A nanobody against this site on a bacterial DUF4160 domain-containing protein had to satisfy two kinds of chemistry at once. The surface, assembled from loops, helices and a strand, mixed nonpolar side chains with amides and acids. Covering the first kind is generally favorable, whereas taking water away from the second carries a cost unless the binder supplies new partners.

Target sequence: MGKVESFNLDGLDLFFNSHDHWPPHFHVRKPGQWEIRVFFLLCNQENGLNFQVKWPANAKISSKEKKQILDHVLANRSTLLIEWEAKVCTWEN

Starting nanobody: QLQLVESGGGLVQAGGSMRLSCAASRNIDIYFMGWHRQAPGKQRELVAKIIVEYTKYADSVKGRFTISRDNTKNTVYLQMNSLKVEDTAVYYCAAFLPSGDKTYWGQGTQVTVSS

In silico complex, binder last:
Amino acid sequence: MGKVESFNLDGLDLFFNSHDHWPPHFHVRKPGQWEIRVFFLLCNQENGLNFQVKWPANAKISSKEKKQILDHVLANRSTLLIEWEAKVCTWEN
Amino acid sequence: QLQLVESGGGLVQAGGSMRLSCAASRNIDIYFMGWHRQAPGKQRELVAKIIVEYTKYADSVKGRFTISRDNTKNTVYLQMNSLKVEDTAVYYCAAFLPSGDKTYWGQGTQVTVSS
């Protein structure tokens, strides 16, 4: 598990899993509450944050949290991809 | 819901070229797109995939096949050059929506490479 270096968000853990699958993504965890996978290459202003809930099934990610994550993803997309390529060993997905 | 329609398949001689098209019924900006193929008696295999401008290819087609997209036409292409008999297969367009954890498939188009 490698920490995301591209940016920080207070109260959220941002990380890559070293043996994760395609498409490129990172994890956002709010300790004790939820974890999501963010598919940063698919995020845009029109469609918003592209993510999948890992746990729990009824996770409640606030609109403020989604916007904060989205804004930082859009500002850091290229560096996130560089980090993913360096930190994630994906062979077939 | 997303619908995908492949076109462009047919019969081609070895060494030839062919371009497949995959028309989507809606905007594909939020989808991970790919081409798969299935030869008789074999499992379906990924050939090429594209997310935005980031592409990956199976080793067997690298340097010969190029995946591309035109978002203004909601279309994904597979340009196949230097075709070999072993490229003979039904080719399927696929779209994966990560946020919905759902994969959509086209009907497939037959590519037959004759020697």
């Amino acid at each position: 598990m490698g920490k995301v270096e591209s940016f920080n968000l207070d109260g959220l853990d941002l990380f890559f899993n070293s043996h994760d699958h395609w498409p490129p993504h990172f994890h956002v965890r709010k300790p004790g509450q939820w974890e999501i996978r963010v598919f940063f290459l698919l995020c845009n202003q029109e469609n918003g944050l592209n993510f999948q809930v890992k746990w729990p099934a009824n996770a409640k990610i606030s609109s403020k949290e989604k916007k904060q994550i989205l804004d930082h993803v859009l500002a850091n997309r290229s560096t996130l991809l560089i980090e993913w390529e360096a930190k994630v060993c994906t062979w077939e997905n | 819901q997303l619908q995908l329609v492949e076109s462009g398949g047919g019969l081609v001689q070895a060494g030839g070229s062919m371009r497949l098209s995959c028309a989507a019924s809606r905007n594909i900006d939020i989808y991970f797109m790919g081409w798969h193929r299935q030869a008789p008696g074999k499992q379906r295999e990924l050939v090429a995939k594209i997310i935005v401008e980031y592409t990956k290819y199976a080793d067997s087609v690298k340097g010969r096949f190029t995946i591309s997209r035109d978002n203004t036409k909601n279309t994904v292409y597979l340009q196949m050059n230097s075709l070999k008999v072993e490229d003979t297969a039904v080719y399927y367009c696929a779209a994966f929506l990560p946020s919905g954890d759902k994969t959509y498939w086209g009907q497939g188009t037959q590519v037959t490479v004759s020697s």

All structures, and every verdict on whether binding rose, fell or held, were computed rather than measured. Residues are numbered sequentially along each chain, not by an antibody scheme.

The first round changed Ser99 to Asp in the binder's CDR3, and with this replacement the binder was predicted to rank below the starting design. A small hydroxyl group gave way to a negative charge, but neither version could be placed reliably on the target, so no contact explained the loss. Ser99 stayed.

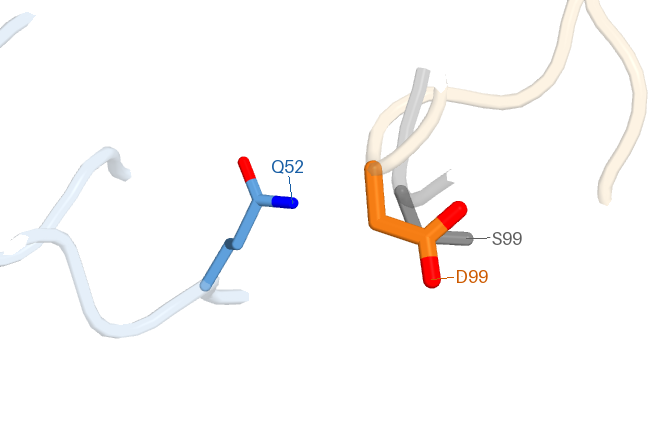
Ser99 to Asp near target Gln52, with the old binder laid onto the new pose, the old side chain gray, the new one orange and the target blue. Throughout, dashed lines are the polar contacts of just the one model drawn; a bond that most other predictions lack is treated as absent in the text.

Following Tyr54 to Val in CDR2, the binder was expected to hold the target less tightly. The replacement removed an aromatic ring and its hydroxyl, though with both poses uncertain, what they had contributed was unclear. Tyr54 was retained.

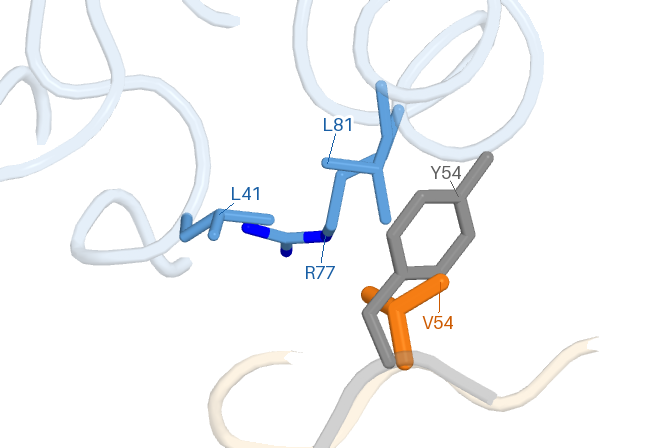
Tyr54 to Val near target Leu41, Arg77 and Leu81, with the old binder laid onto the new pose.

Introduced together into the starting design, Ile30 to His in CDR1 and Pro98 to Phe in CDR3 produced a loss in predicted binding. The binder still had no dependable position on the target, and neither replacement could be blamed separately. Both were dropped.

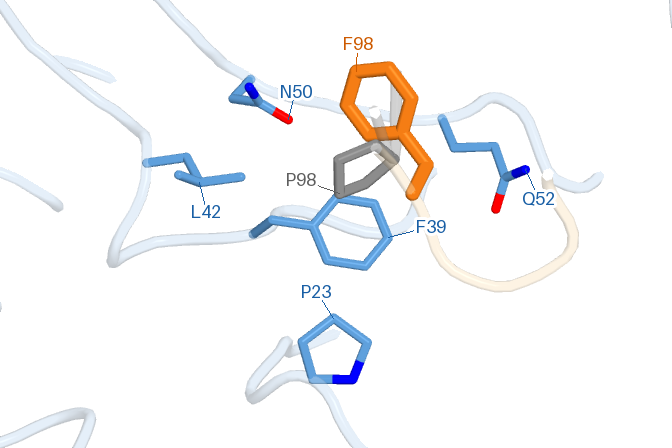
Pro98 to Phe among target Pro23, Phe39, Leu42, Asn50 and Gln52.

After Phe32 to Arg in CDR1, the binder was modelled as binding more loosely. A long, positive side chain in place of the ring left the pose as doubtful as before, and the starting design remained the best design so far.

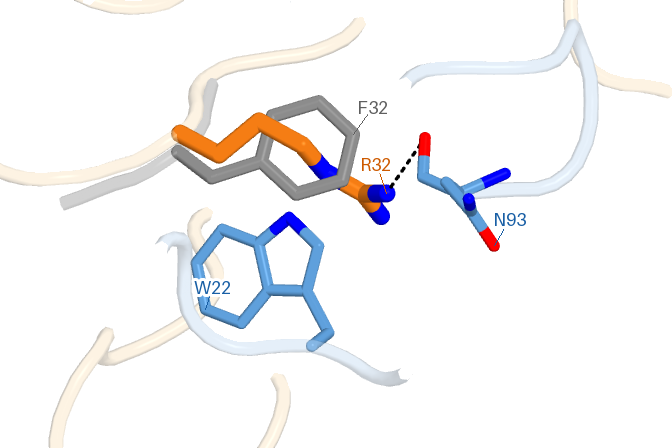
Phe32 to Arg near target Trp22 and Asn93, with the old binder laid onto the new pose.

With Val52 to Leu in CDR2, the binder ranked below the starting design in predicted binding. Leucine added just one carbon and moved the branch outward, but there was no trustworthy complex to show why that mattered. Val52 stayed.

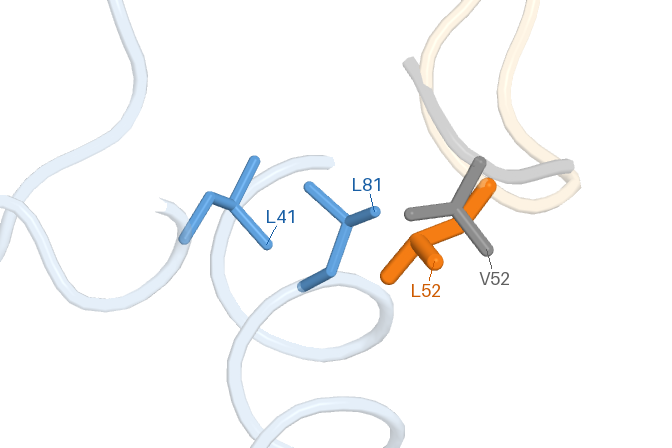
Val52 to Leu near target Leu41 and Leu81, with the old binder laid onto the new pose.

Following Phe32 to Glu, the binder was expected to bind more tightly. For the first time it took up a credible pose, in which Glu32 lay against target Trp22 and formed a hydrogen bond with it. Tryptophan offers a ring NH as well as a broad nonpolar face, and glutamate can accept a hydrogen bond that the side chains of phenylalanine and arginine cannot. That difference may have favored it over both. This became the best design so far.

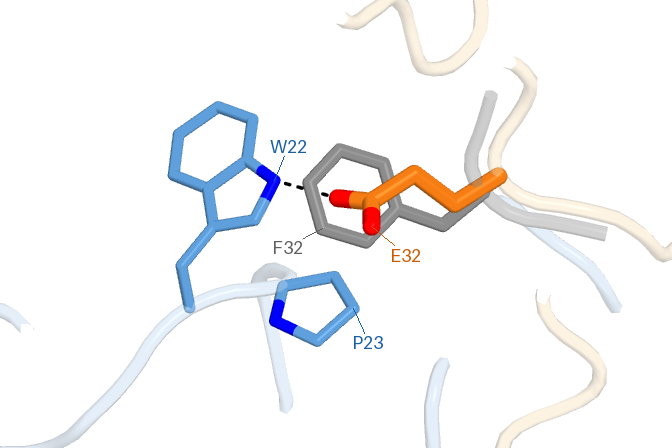
Phe32 to Glu beside target Trp22 and Pro23.

Introduced into that design, Phe96 to Tyr in CDR3 produced a gain in computed binding. The phenylalanine had only grazed target Pro23, whereas the tyrosine rested against it and formed a hydrogen bond to target Gln52. Aromatic rings pair well with proline, so the gain plausibly came from closer ring contact together with the added hydroxyl. Tyr96 was carried forward.

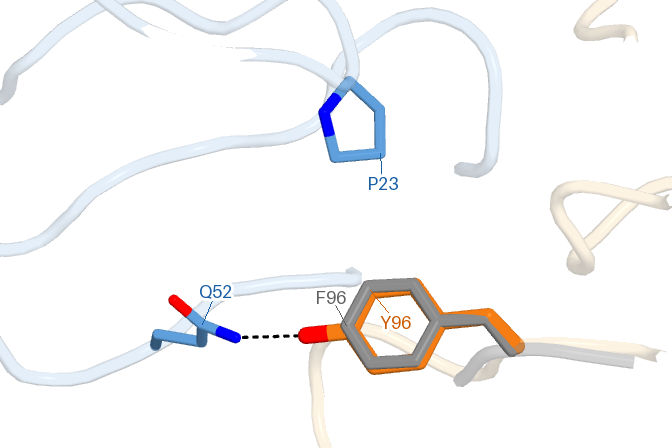
Phe96 to Tyr beside target Pro23 and Gln52.

After Ile30 to Leu and Glu32 to Gln, made together in CDR1, the binder was predicted to bind tighter. Leu30 kept the contact with target Asn47 but lacked the backbone hydrogen bond that Ile30 had made to target Asn50. Glu32 had by then been touching both Trp22 and Pro23 of the target, while Gln32 touched only Trp22.

The interface also shifted elsewhere. Binder Pro98 met target Pro23, and binder Asp101 met target Gln52. Binder Ile51 left target Leu41, and hydrogen bonds were lost from binder Tyr96 to target Gln52 and from the binder's Ser99 backbone to target Asn50. A neutral amide may have been cheaper to bury than a carboxylate, but this round alone could not divide the credit. Both replacements were kept.

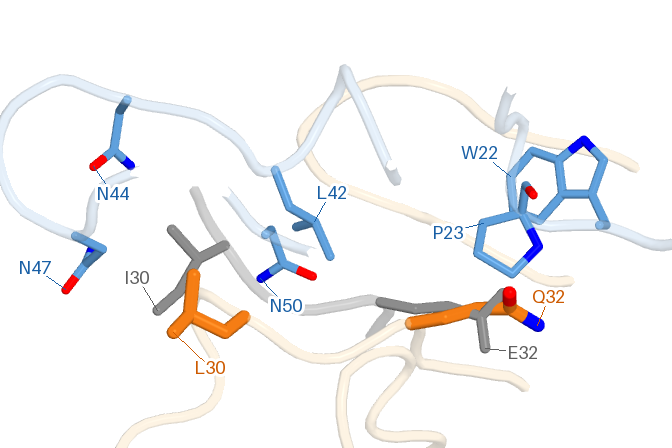
Ile30 to Leu and Glu32 to Gln, with target Trp22, Pro23, Leu42, Asn44, Asn47 and Asn50.

With Lys56 to Arg in CDR2, the binder was predicted to rank alongside the best design so far. Both side chains lay against target Trp22, and arginine added a hydrogen bond to target Thr90. The new bond may have done little more than replace bonds to water. Lys56 stayed.

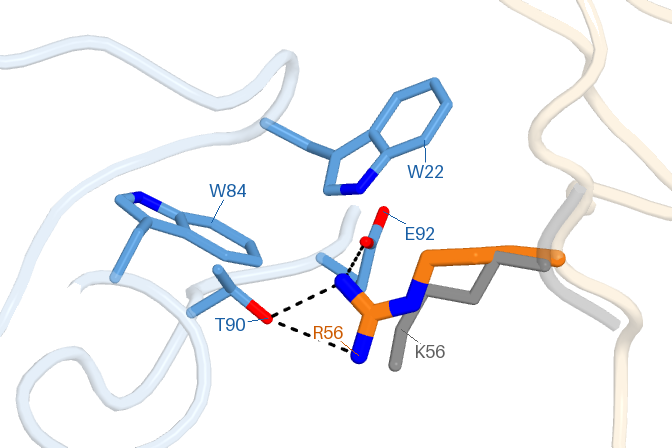
Lys56 to Arg among target Trp22, Trp84, Thr90 and Glu92.

Following Asp29 to Glu in CDR1, the binder was expected to bind about as tightly as before. The aspartate had brushed target Leu42, and the longer glutamate brought its negative charge near that of target Glu46. Any repulsion was apparently too weak to matter, and Asp29 was retained.

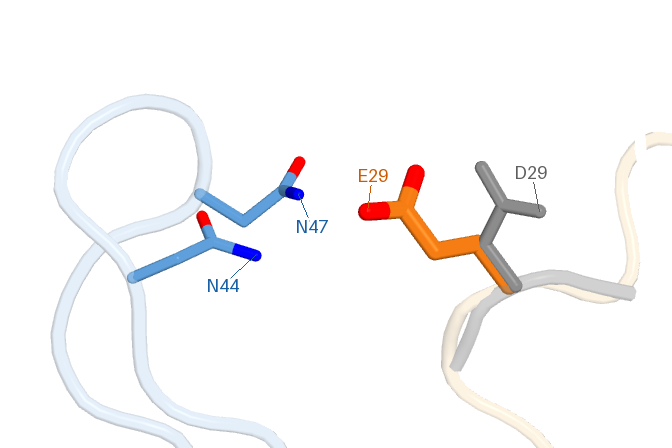
Asp29 to Glu near target Asn44 and Asn47.

Introduced into the best design so far, Gly100 to Ile in CDR3 produced no net change in modelled binding. Neither residue made lasting contact with the target, so the added nonpolar bulk presumably had nothing to cover. Gly100 stayed.

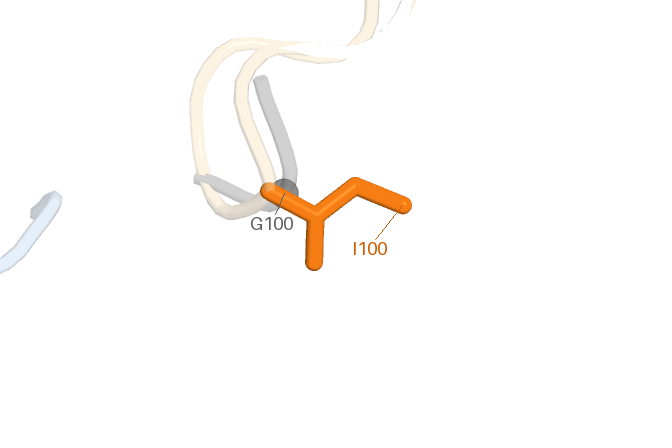
Gly100 to Ile, with no target residue close enough to be drawn.

After Ile51 to Val in CDR2, the binder was predicted to bind tighter. Valine touched the same target residues as isoleucine, namely Trp22, Pro23 and Leu42. The difference appeared at binder Tyr54, which gained contacts with target Pro24 and Trp84 and a hydrogen bond to target Glu85. Removing one carbon may have let CDR2 settle closer, to the benefit of a neighbor. Val51 was carried forward.

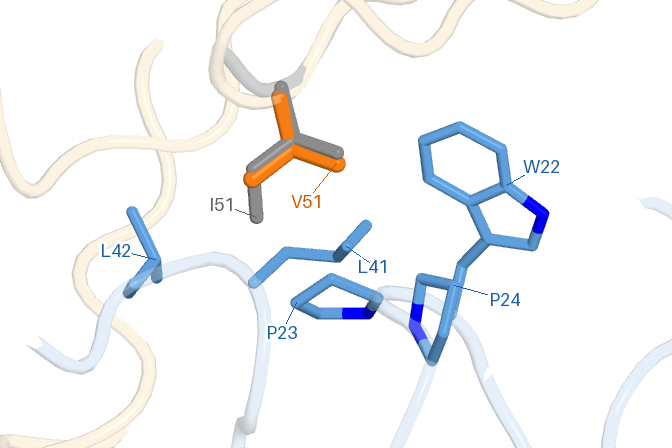
Ile51 to Val among target Trp22, Pro23, Pro24, Leu41 and Leu42.

With Lys56 to Arg, now made alongside Val51, the binder fell below the best design so far in predicted binding. Arginine lay against target Trp22 as lysine had, but this time made no bond to target Thr90, and binder Tyr54 lost its new hold on target Pro24, Trp84 and Glu85. The larger side chain seemed to disturb an arrangement that had not yet existed when the same replacement was neutral. Lys56 again stayed.

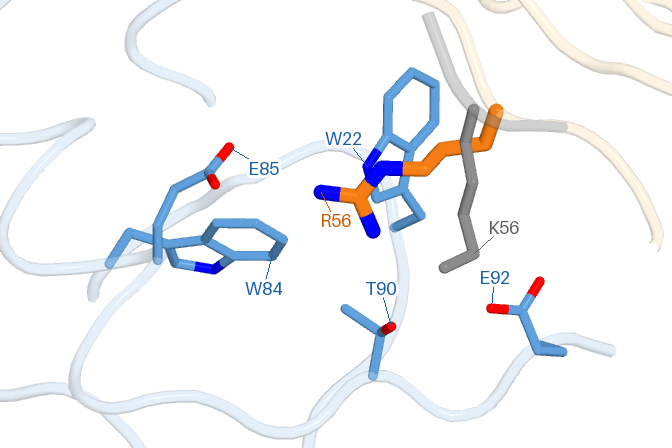
Lys56 to Arg among target Trp22, Trp84, Glu85, Thr90 and Glu92.

Following Asp29 to Glu in the Val51 design, the expected binding was about unchanged. As before, a glancing contact with target Leu42 gave way to a like charge near target Glu46. Binder Tyr96 recovered its hydrogen bond to target Gln52 without any net benefit, and the replacement was not kept.

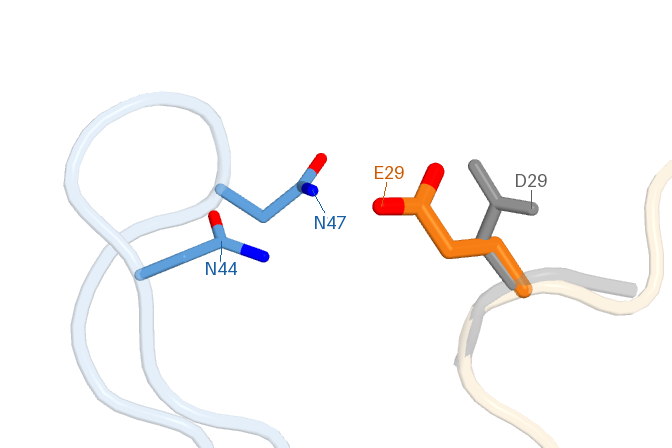
Asp29 to Glu beside target Asn44 and Asn47.

Introduced into the best design so far, Gln32 to Glu produced a large loss in predicted binding. The contacts did not explain it: glutamate kept target Trp22 and added Pro23, and binder Tyr96 regained its bond to target Gln52. Because the two side chains are nearly the same shape, the likelier cause was the cost of holding a negative charge against largely nonpolar rings. This round isolated position 32 and suggested that glutamate, though preferable to phenylalanine earlier, had supplied useful polarity with an unwanted charge. Gln32 stayed.

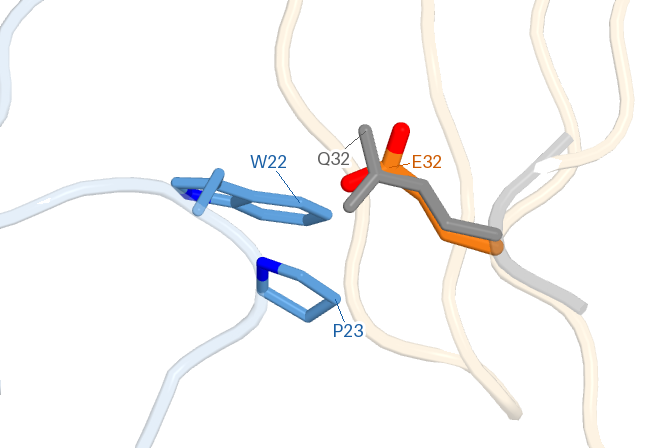
Gln32 to Glu beside target Trp22 and Pro23.

After Gln32 to Glu and Lys56 to Arg together, the binder was modelled as binding far more loosely. Glu32 again touched target Trp22 and Pro23, while Arg56 kept Trp22 and both touched and hydrogen-bonded to target Thr90. Binder Val51 reached target Leu41 and binder Tyr96 bonded to target Gln52, but binder Pro98 lost target Pro23. Glu32 had been enough for a large loss alone, so it probably dominated here despite the added contacts. Neither replacement was kept.

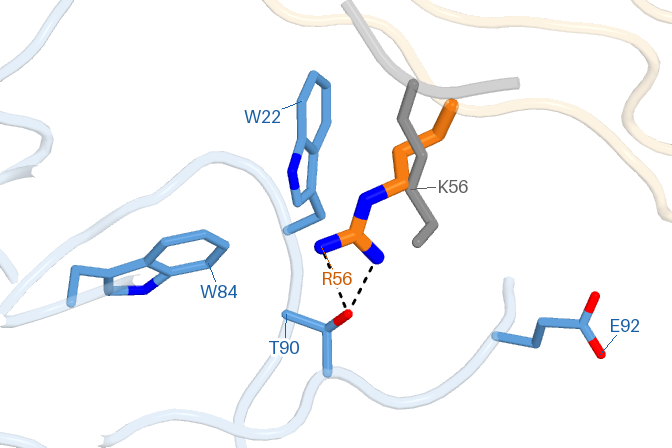
Lys56 to Arg near target Trp22, Trp84, Thr90 and Glu92.

The best design overall was the one reached with Ile51 to Val, which also differed from the start by Ile30 to Leu, Phe32 to Gln and Phe96 to Tyr. Its predicted binding ranked far above that of the starting nanobody, and its interface was modelled with confidence.

Final nanobody: QLQLVESGGGLVQAGGSMRLSCAASRNIDLYQMGWHRQAPGKQRELVAKIVVEYTKYADSVKGRFTISRDNTKNTVYLQMNSLKVEDTAVYYCAAYLPSGDKTYWGQGTQVTVSS

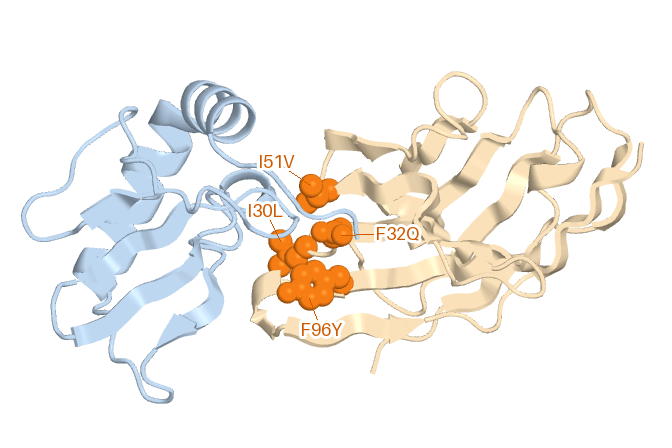
The whole final complex, with the target pale blue, the binder pale orange and the side chains that differ from the start as orange spheres.

The predictions favored a binder that surrounded the target's Trp22 and Pro23. Binder Gln32, Lys49, Val51, Tyr54 and Lys56 gathered around the tryptophan, while Val51, Tyr96 and Pro98 covered the proline. Binder Tyr54 extended the interface over target Pro24, Leu41, Leu81 and Trp84 and hydrogen-bonded to Glu85. Binder Pro98 also met target Phe39 and Leu42 and made a backbone hydrogen bond to Gln52, while binder Leu30 and Asp101 rested on target Asn47 and Gln52 respectively.

Among the side chains tried, the binder fared best with a neutral amide at 32, a small branched hydrocarbon at 51, tyrosine at 54 and 96, and lysine at 56. Leu30 and Pro98 were never tested in isolation, the preferences for Val52, Tyr54 and Ser99 were tested only before a reliable pose emerged, and the replacements at 29 and 100 made little difference. The predictions argued most strongly against trading Gln32 for a charged glutamate, and also against extra bulk at 51 or 56 that could unseat Tyr54. Added hydrogen bonds to target Thr90 or Gln52 did not make up for that charge beside Trp22.